Side-chain edits at the interface between a nanobody and a DUF968 domain-containing protein

The target is a DUF968 domain-containing protein, and the sequence studied may represent a single domain of it.

Target sequence: MRSPKRLAEIRKLPCIRCGYPHSQAAHSNFSEHGKGKGIKADDKYTIPLCHSCHQWFDQYRGMGLVESKEWFDKMLEKTERMLNLKDGEVF

Starting nanobody (VHH): QVQLVESGGGLVRTGGSLRLSCAASGSGIVVYAWKWYRQAPGLQREWIATIIGFIKIKYASSVEGRFTGSRENEETVYLYLNNLEPEDTAVYYCEVTDALTKEKYWGQGTQVTVSS

A model of the two together, with the target as the first chain:
């Protein structure tokens, strides 16, 4: 899935790791999310990370697949809750 | 719902050390700024340290060189209290600022008592 709308919303959120107010849309590094050689993961598997935390995440991929994936899954869940809070506020 | 839990306080002798922790448990909160304060009986709450991101740490002059802050992860910071003196006796509080909403949250505090 590609969703320019989601990526734009992700970039408006603070960094999910450190709270810095400017984010990139950081894609999952994991094949179960559609990551392949030269292929980004599905856009629904994106979290907001500032530049330095994005670099940290990419480097952390080498620590251990399980730990990195668990961390990403937790951050993704937190990202979804933040997006839902913005959507589900006052209607 | 955000819940802040300070811990690690206790009774210690002059010259001793303690590690305080502040854990922000709660869905959806992203913390940008962590602040440590303390309040002794009959005194105003005193700012001690500010931790921003994973890199920036500032200290009040009264504790610089003796206290060290660090951020463990997205939800936890520590404050290492070294060379404690009776004047450090206080309730120590953690304040966090939500990066998204700018709301501030405080814990109940953790008591540090330094005996002679």

The site centres on a target loop running from Leu13 to Tyr20, flanked by helical residues including Trp71, Lys78, Arg81 and Met82. The nanobody meets it with its three binding loops (CDRs) and with framework residues Arg71 and Glu74. Numbering is sequential along each chain and follows no antibody scheme. All structures and binding effects here are computed, and none is measured. The starting design is the first lead.

1. I29Q+F54W alters binder Ile29 in CDR1, whose backbone hydrogen-bonds to target Lys78, and Phe54 in CDR2, which rests against target Arg17 and Cys18. The modelled interface deteriorates sharply, and no reliable binding arrangement emerges. The larger indole may fit poorly against the loop, but its effect cannot be separated from that of the glutamine.

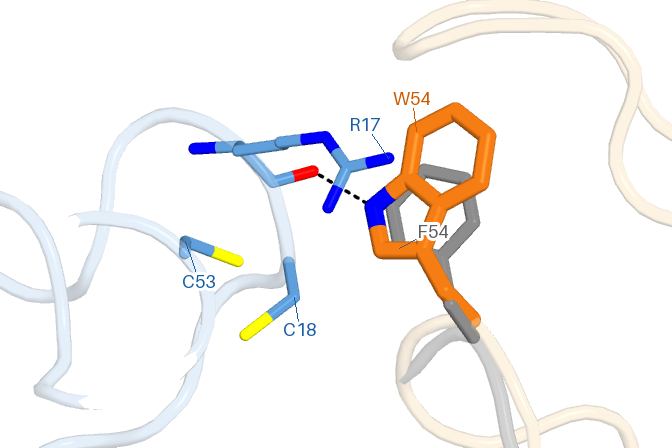
F54W is shown near target Arg17, Cys18 and Cys53, with the old side chain gray, the new one orange and target residues blue. The close-ups each come from a single predicted structure, whose polar contacts are dashed; a bond that most other predictions lack is treated as absent in the text.

2. In Y32I+L100V, binder Tyr32 (CDR1), which lies against target Gly19 and Tyr20, and Leu100 (CDR3), which contacts target Pro14 and Met82, both become smaller. Predicted affinity decreases relative to the current lead. Ile32 keeps Gly19 but loses Tyr20, while Val100 retains its predecessor's partners. Reduced nonpolar coverage is a plausible cause.

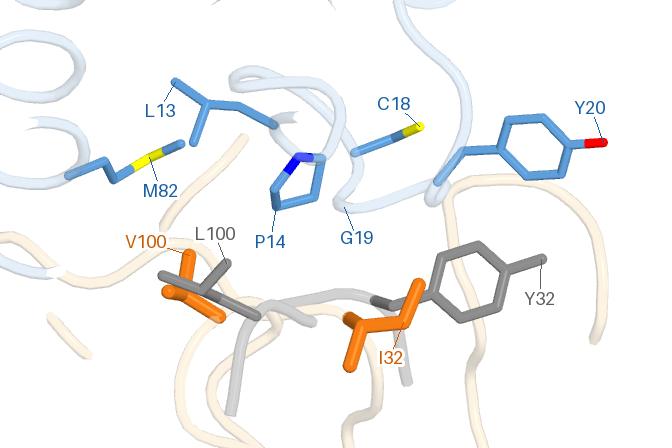
Y32I+L100V is shown with target Pro14, Gly19, Tyr20 and Met82.

3. S27Q+V30K edits CDR1, where Ser27 touches target Arg81 and Val30 sits against target Ile16 and Met82. This variant underperforms by a wide margin in silico, and its position on the target is uncertain. A long, charged lysine probably suits Val30's hydrophobic surroundings poorly, although the glutamine may contribute.

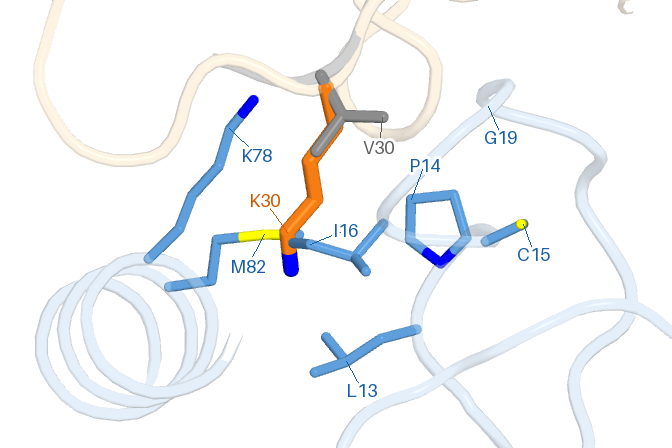
V30K is overlaid on the lead's pose near target Ile16, Lys78 and Met82.

4. V30A+G53S shortens the binder valine that meets target Ile16 and Met82 and adds a side chain at CDR2 Gly53, which grazes target Cys18. The pair is predicted to impair binding. Ala30 reaches only Ile16, and Ser53 remains peripheral. Binder Arg71 gains packing on Cys18 and binder Glu75 forms a salt bridge with target Lys74, but these apparently fail to compensate.

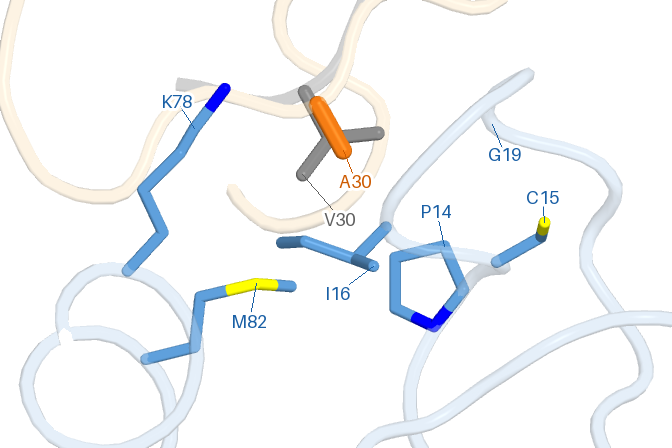
V30A appears among target Pro14, Ile16 and Met82.

5. S27E+A99Y places an acid at binder Ser27, beside target Arg81, and a large ring at CDR3 Ala99, which contacts target Pro14 and Gly19. Predicted affinity decreases steeply, with no dependable model of the complex. Glutamate might be expected to complement the arginine, so crowding by Tyr99 is a reasonable, though untested, explanation.

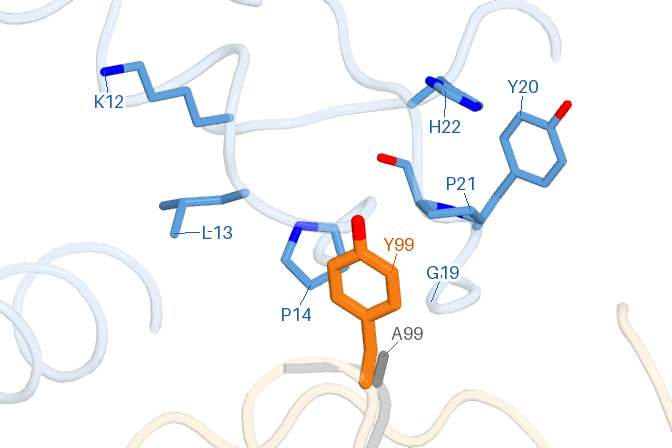
A99Y is superposed on the lead's pose beside target Pro14, Gly19 and Tyr20.

6. V31F+F54T enlarges CDR1 Val31, at the fringe of target Cys18 and Gly19, and removes the Phe54 ring from target Arg17 and Cys18. The variant is predicted to bind worse than the current lead. Phe31 merely brushes Cys18, and Thr54 contacts Cys18 without Arg17. Threonine is probably too small to cover the arginine, and the new ring offers little in return.

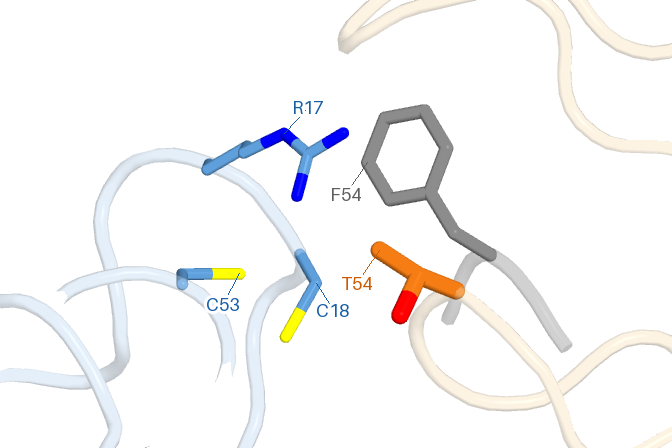
F54T is drawn with target Arg17, Cys18 and Cys53.

7. I29L+F54P revisits binder Ile29, the backbone partner of target Lys78, and Phe54, which covers target Arg17 and Cys18. The modelled interface deteriorates. Leu29 preserves the hydrogen bond, but Pro54 meets only Cys18. Binder Tyr32 leaves Gly19 and Tyr20, and binder Arg71 trades its bond to the Cys18 backbone for packing. Proline may reshape CDR2 and disturb its neighbours.

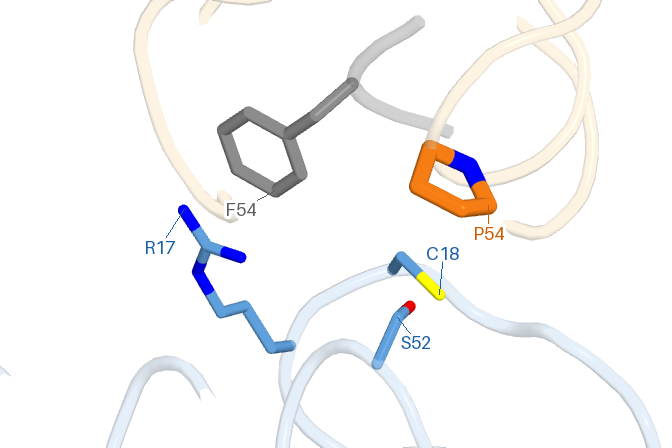
F54P is shown facing target Arg17, Cys18 and Ser52.

8. G28S+Y32E replaces binder Gly28, loosely adjacent to target Lys78, Arg81 and Met82, and Tyr32, which contacts target Gly19 and Tyr20. Predicted affinity is essentially unchanged, and the current lead is retained. Ser28 skims Lys78, Glu32 keeps only Gly19, and binder Glu75 pairs with target Lys74. The ring at 32 thus seems dispensable in this combination, perhaps because the salt bridge offsets its loss.

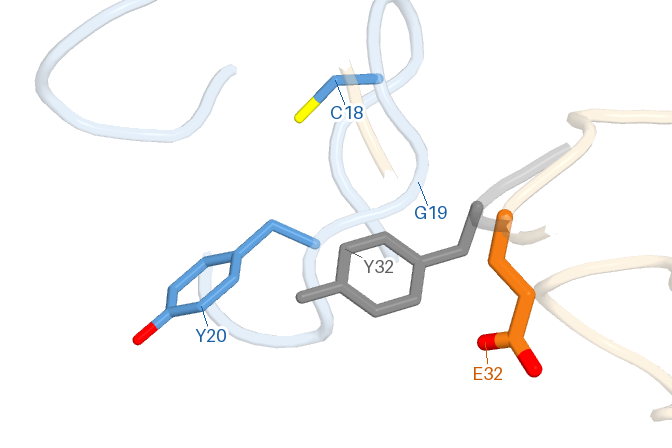
Y32E appears beside target Cys18, Gly19 and Tyr20.

9. G53I+F54L puts aliphatic side chains at binder Gly53, on the edge of target Cys18, and Phe54, against Arg17 and Cys18. The variant is predicted to bind far worse and finds no well-defined placement. A branched residue may restrict a CDR2 conformation that glycine allows, while leucine lacks the flat face of the ring.

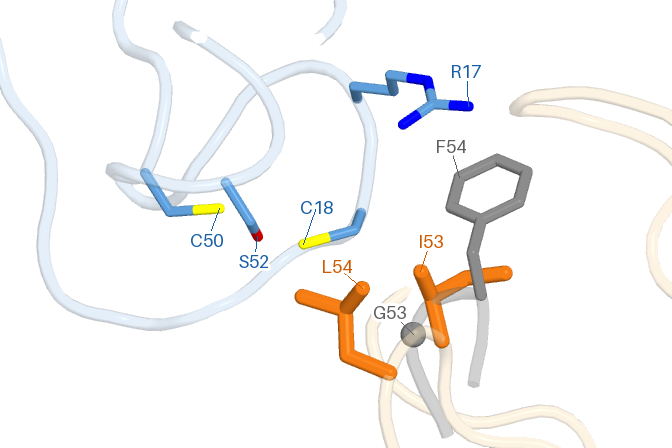
G53I+F54L is overlaid on the lead's pose near target Arg17, Cys18, Cys50 and Ser52.

10. G28E+A99L enlarges binder Gly28, near target Lys78, Arg81 and Met82, and Ala99, which abuts target Pro14 and Gly19. In silico, the variant underperforms severely, leaving its contacts unresolved. As in variant 5, an acid near basic residues does not rescue a design with added bulk at 99, which suggests limited room there.

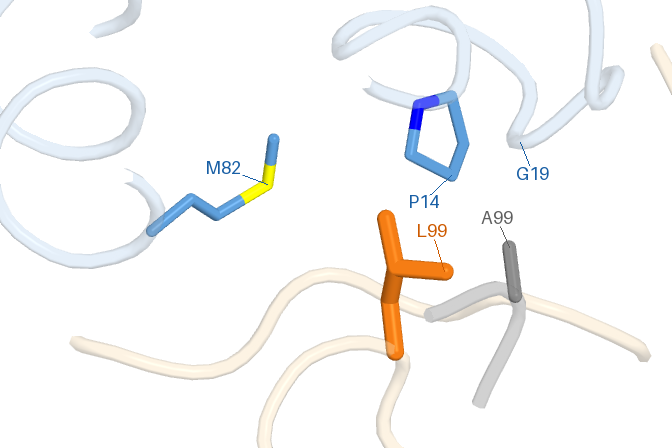
A99L is drawn with target Pro14, Gly19 and Met82.

11. Y32N+G53L shrinks the binder tyrosine lying on target Gly19 and Tyr20 and enlarges the glycine bordering Cys18. These edits are predicted to impair binding. Asn32 makes only glancing contact with Cys18 and Gly19, whereas Leu53 now presses on Cys18 and Tyr20. A large residue can therefore be accommodated at 53, but its packing does not appear to repay the loss at 32.

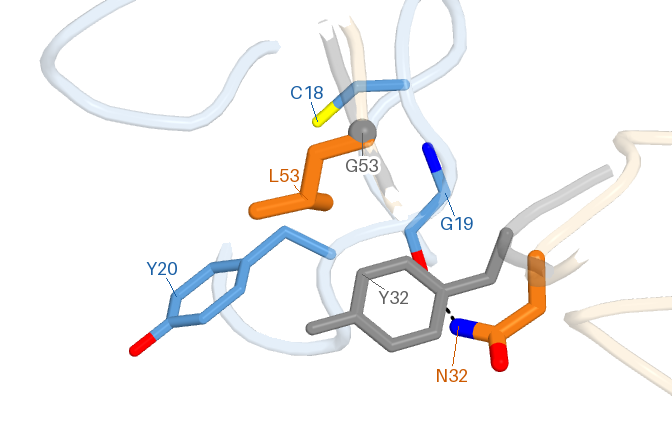
Y32N+G53L is shown against target Cys18, Gly19 and Tyr20.

12. Y32R+A99I changes binder Tyr32, on target Gly19 and Tyr20, and Ala99, on target Pro14 and Gly19. Predicted affinity decreases. Arg32 maintains the tyrosine's partners, but Ile99 touches only Pro14. Binder Val30 also loses Ile16, and binder Arg71 loses its bond to the Cys18 backbone, as though the extra bulk shifts the nanobody on the loop.

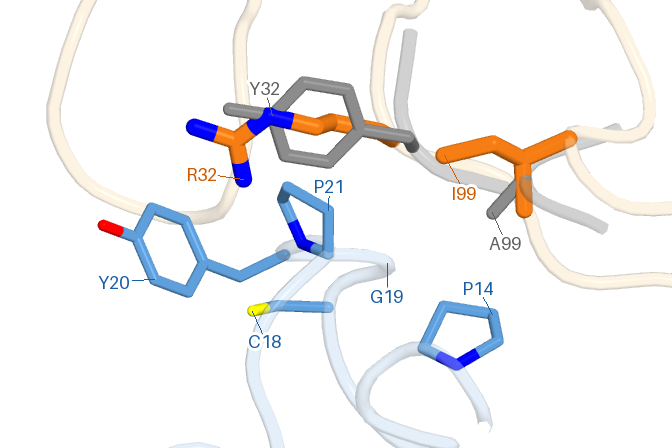
Y32R+A99I appears with target Pro14, Gly19, Tyr20 and Pro21.

13. G28P+V30H alters binder Gly28, just within reach of target Lys78, Arg81 and Met82, and Val30, which contacts target Ile16 and Met82. The modelled interface deteriorates greatly, and no trustworthy complex results. Proline could distort CDR1, and histidine may be too large and polar for the valine's place.

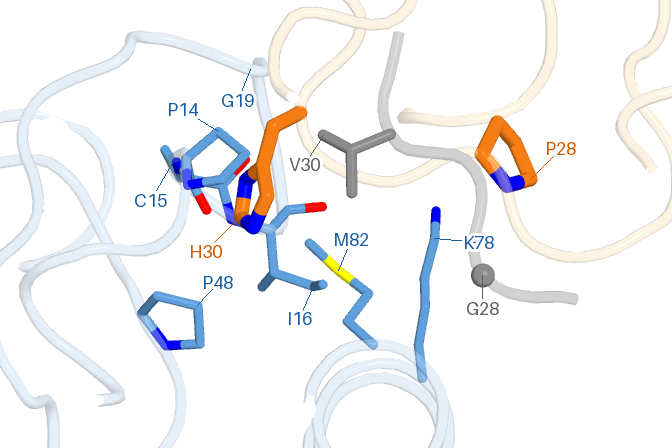
G28P+V30H is superposed on the lead's pose near target Ile16, Lys78 and Met82.

14. I55K+L100Y combines an edit at CDR2 Ile55, which has no persistent target contact, with one at Leu100, which lies on target Pro14 and Met82. The variant outperforms the current lead in silico and replaces it, carrying both edits forward. Tyr100 spreads across Leu13, Pro14, Ile16 and Met82 and hydrogen-bonds to the Pro14 backbone, while Lys55 stays clear of the target. The binder's Gly28 backbone gains a bond to target Arg81, although Val30 loses Met82. Tyrosine is the likelier source of the gain, since its ring can cover a hydrophobic patch while its hydroxyl can engage the main chain.

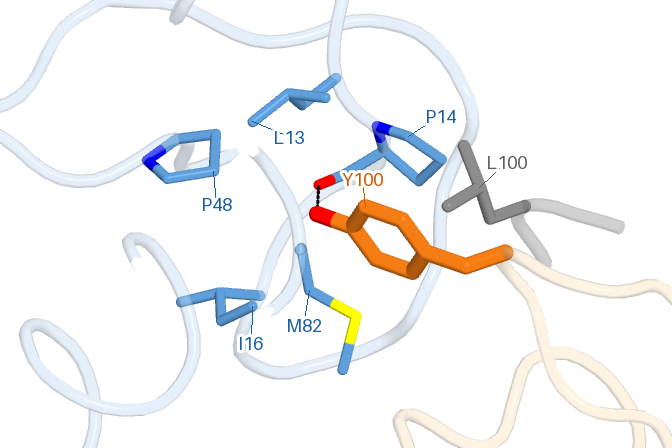
L100Y is drawn among target Leu13, Pro14, Ile16, Pro48 and Met82.

15. F54Y+Y100K adds a hydroxyl to binder Phe54, over target Arg17 and Cys18, and substitutes lysine for Tyr100, which spans Leu13, Pro14, Ile16 and Met82. It is predicted to bind worse than the current lead. Tyr54 keeps the same partners, but Lys100 engages only Met82, through packing and a backbone bond. Binder Val30 regains Met82, while the bond from Gly28 to target Arg81 and a salt bridge from binder Glu74 to target Arg17 disappear. Uncovering the hydrophobic patch probably accounts for much of the decline.

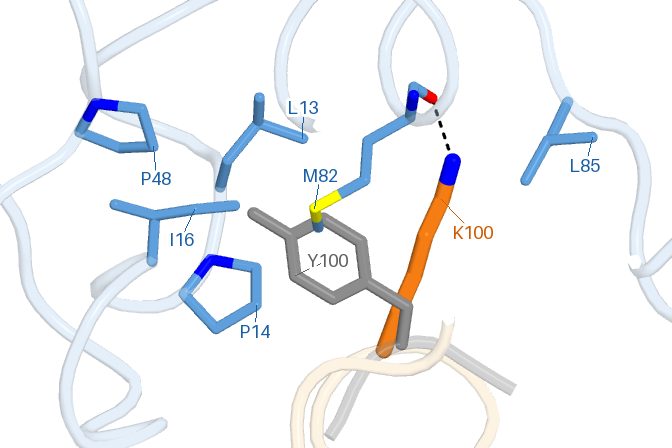
Y100K is shown with target Leu13, Pro14, Ile16, Met82 and Leu85.

16. I52Y+I57T replaces two CDR2 isoleucines, neither in sustained contact with the target. The pair is predicted to improve binding, and this variant becomes the current lead. The new residues also remain out of contact, but binder Tyr32 now packs against target Cys18 and forms a main-chain hydrogen bond with it. Tyr32 gives up target Pro21, and the backbone bonds of binder Gly28 and Ile29 to target Arg81 and Lys78 are lost. The effect is presumably indirect, perhaps through loop positioning, and cannot be assigned to either edit alone.

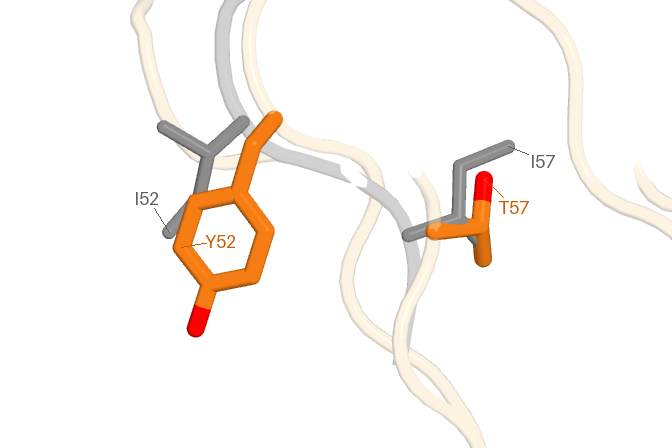
I52Y+I57T is shown with no target residue close enough to be drawn.

17. G53A+Y100F adds a methyl group to binder Gly53, beside target Cys18, and removes the hydroxyl of Tyr100, a residue that bonds to the target Pro14 backbone and now also reaches Phe91. Predicted affinity decreases drastically, and the binding arrangement becomes uncertain. Loss of the hydroxyl's bond, strain in CDR2 or both could be responsible, though earlier designs hold their place without that hydroxyl or without that glycine.

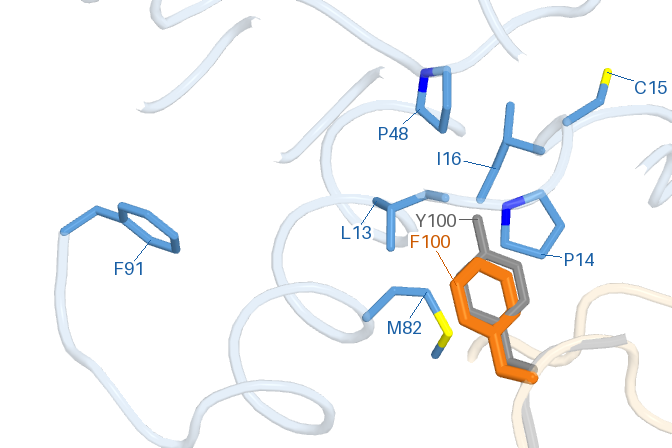
Y100F appears among target Leu13, Pro14, Ile16, Met82 and Phe91.

18. Y52F+Y100L removes the hydroxyl from binder Tyr52, which lies away from the target, and restores leucine where Tyr100 covers target Leu13, Pro14, Ile16, Met82 and Phe91. The variant underperforms the current lead in silico. Phe52 stays out of contact, Leu100 reaches only Pro14 and Met82, and binder Tyr32 loses its main-chain bond to Cys18. Binder Ile29, Val30 and Ala99 recover contacts with Lys78, Met82 and Pro14, respectively, but these seem a poor substitute for the tyrosine's coverage.

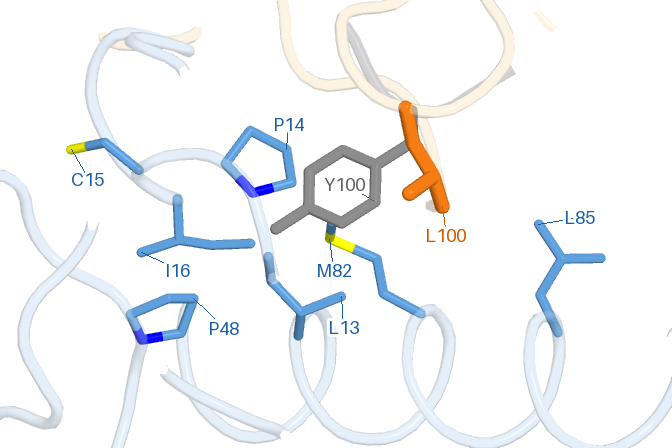
Y100L is drawn with target Leu13, Pro14, Ile16 and Met82.

The best design overall is variant 16, which carries I52Y+I55K+I57T+L100Y. It is predicted to bind far better than the starting nanobody, with moderate confidence in the modelled interface.

Final sequence: QVQLVESGGGLVRTGGSLRLSCAASGSGIVVYAWKWYRQAPGLQREWIATIYGFKKTKYASSVEGRFTGSRENEETVYLYLNNLEPEDTAVYYCEVTDAYTKEKYWGQGTQVTVSS

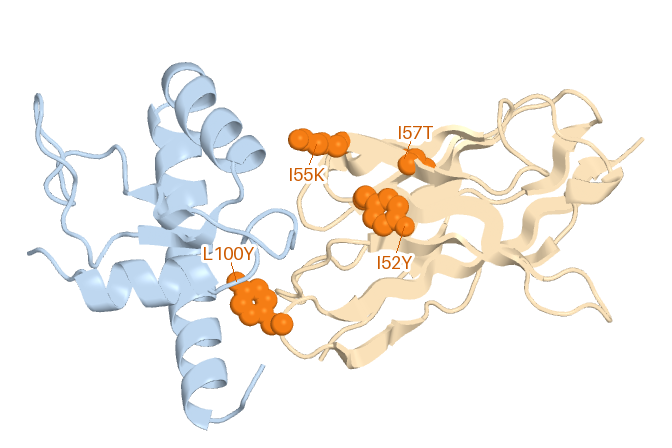
The final complex shows the target in pale blue, the binder in pale orange and the side chains that differ from the start as orange spheres.

The predictions favor a binder that combines nonpolar packing with hydrogen bonds to the backbone of the target's Leu13 to Tyr20 loop. Binder position 100 is best served by tyrosine, which covers target Leu13, Pro14, Ile16, Met82 and Phe91 and bonds to Pro14. Binder Phe54 supplies a flat ring against target Arg17 and Cys18. Binder Tyr32 follows Cys18, Gly19 and Tyr20 and bonds to Cys18 through its main chain, although glutamate is tolerated in one combination. In the framework, which was never edited, Arg71 bonds to the backbone of target Arg17 and Cys18, and Glu74 pairs with Arg17 and hydrogen-bonds to target Trp71.

Around these anchors, the predictions favor compact binder residues: valine at 30 against target Ile16, alanine at 99 against Gly19, and glycine at 53. The CDR2 combination of Tyr52, Lys55 and Thr57 is worth retaining, despite its lack of direct contact. They disfavor large polar residues at 30, bulk at 99, proline at 28 or 54, and replacement of Phe54 or Tyr100. Because every variant carries paired edits, these single-position preferences remain inferences.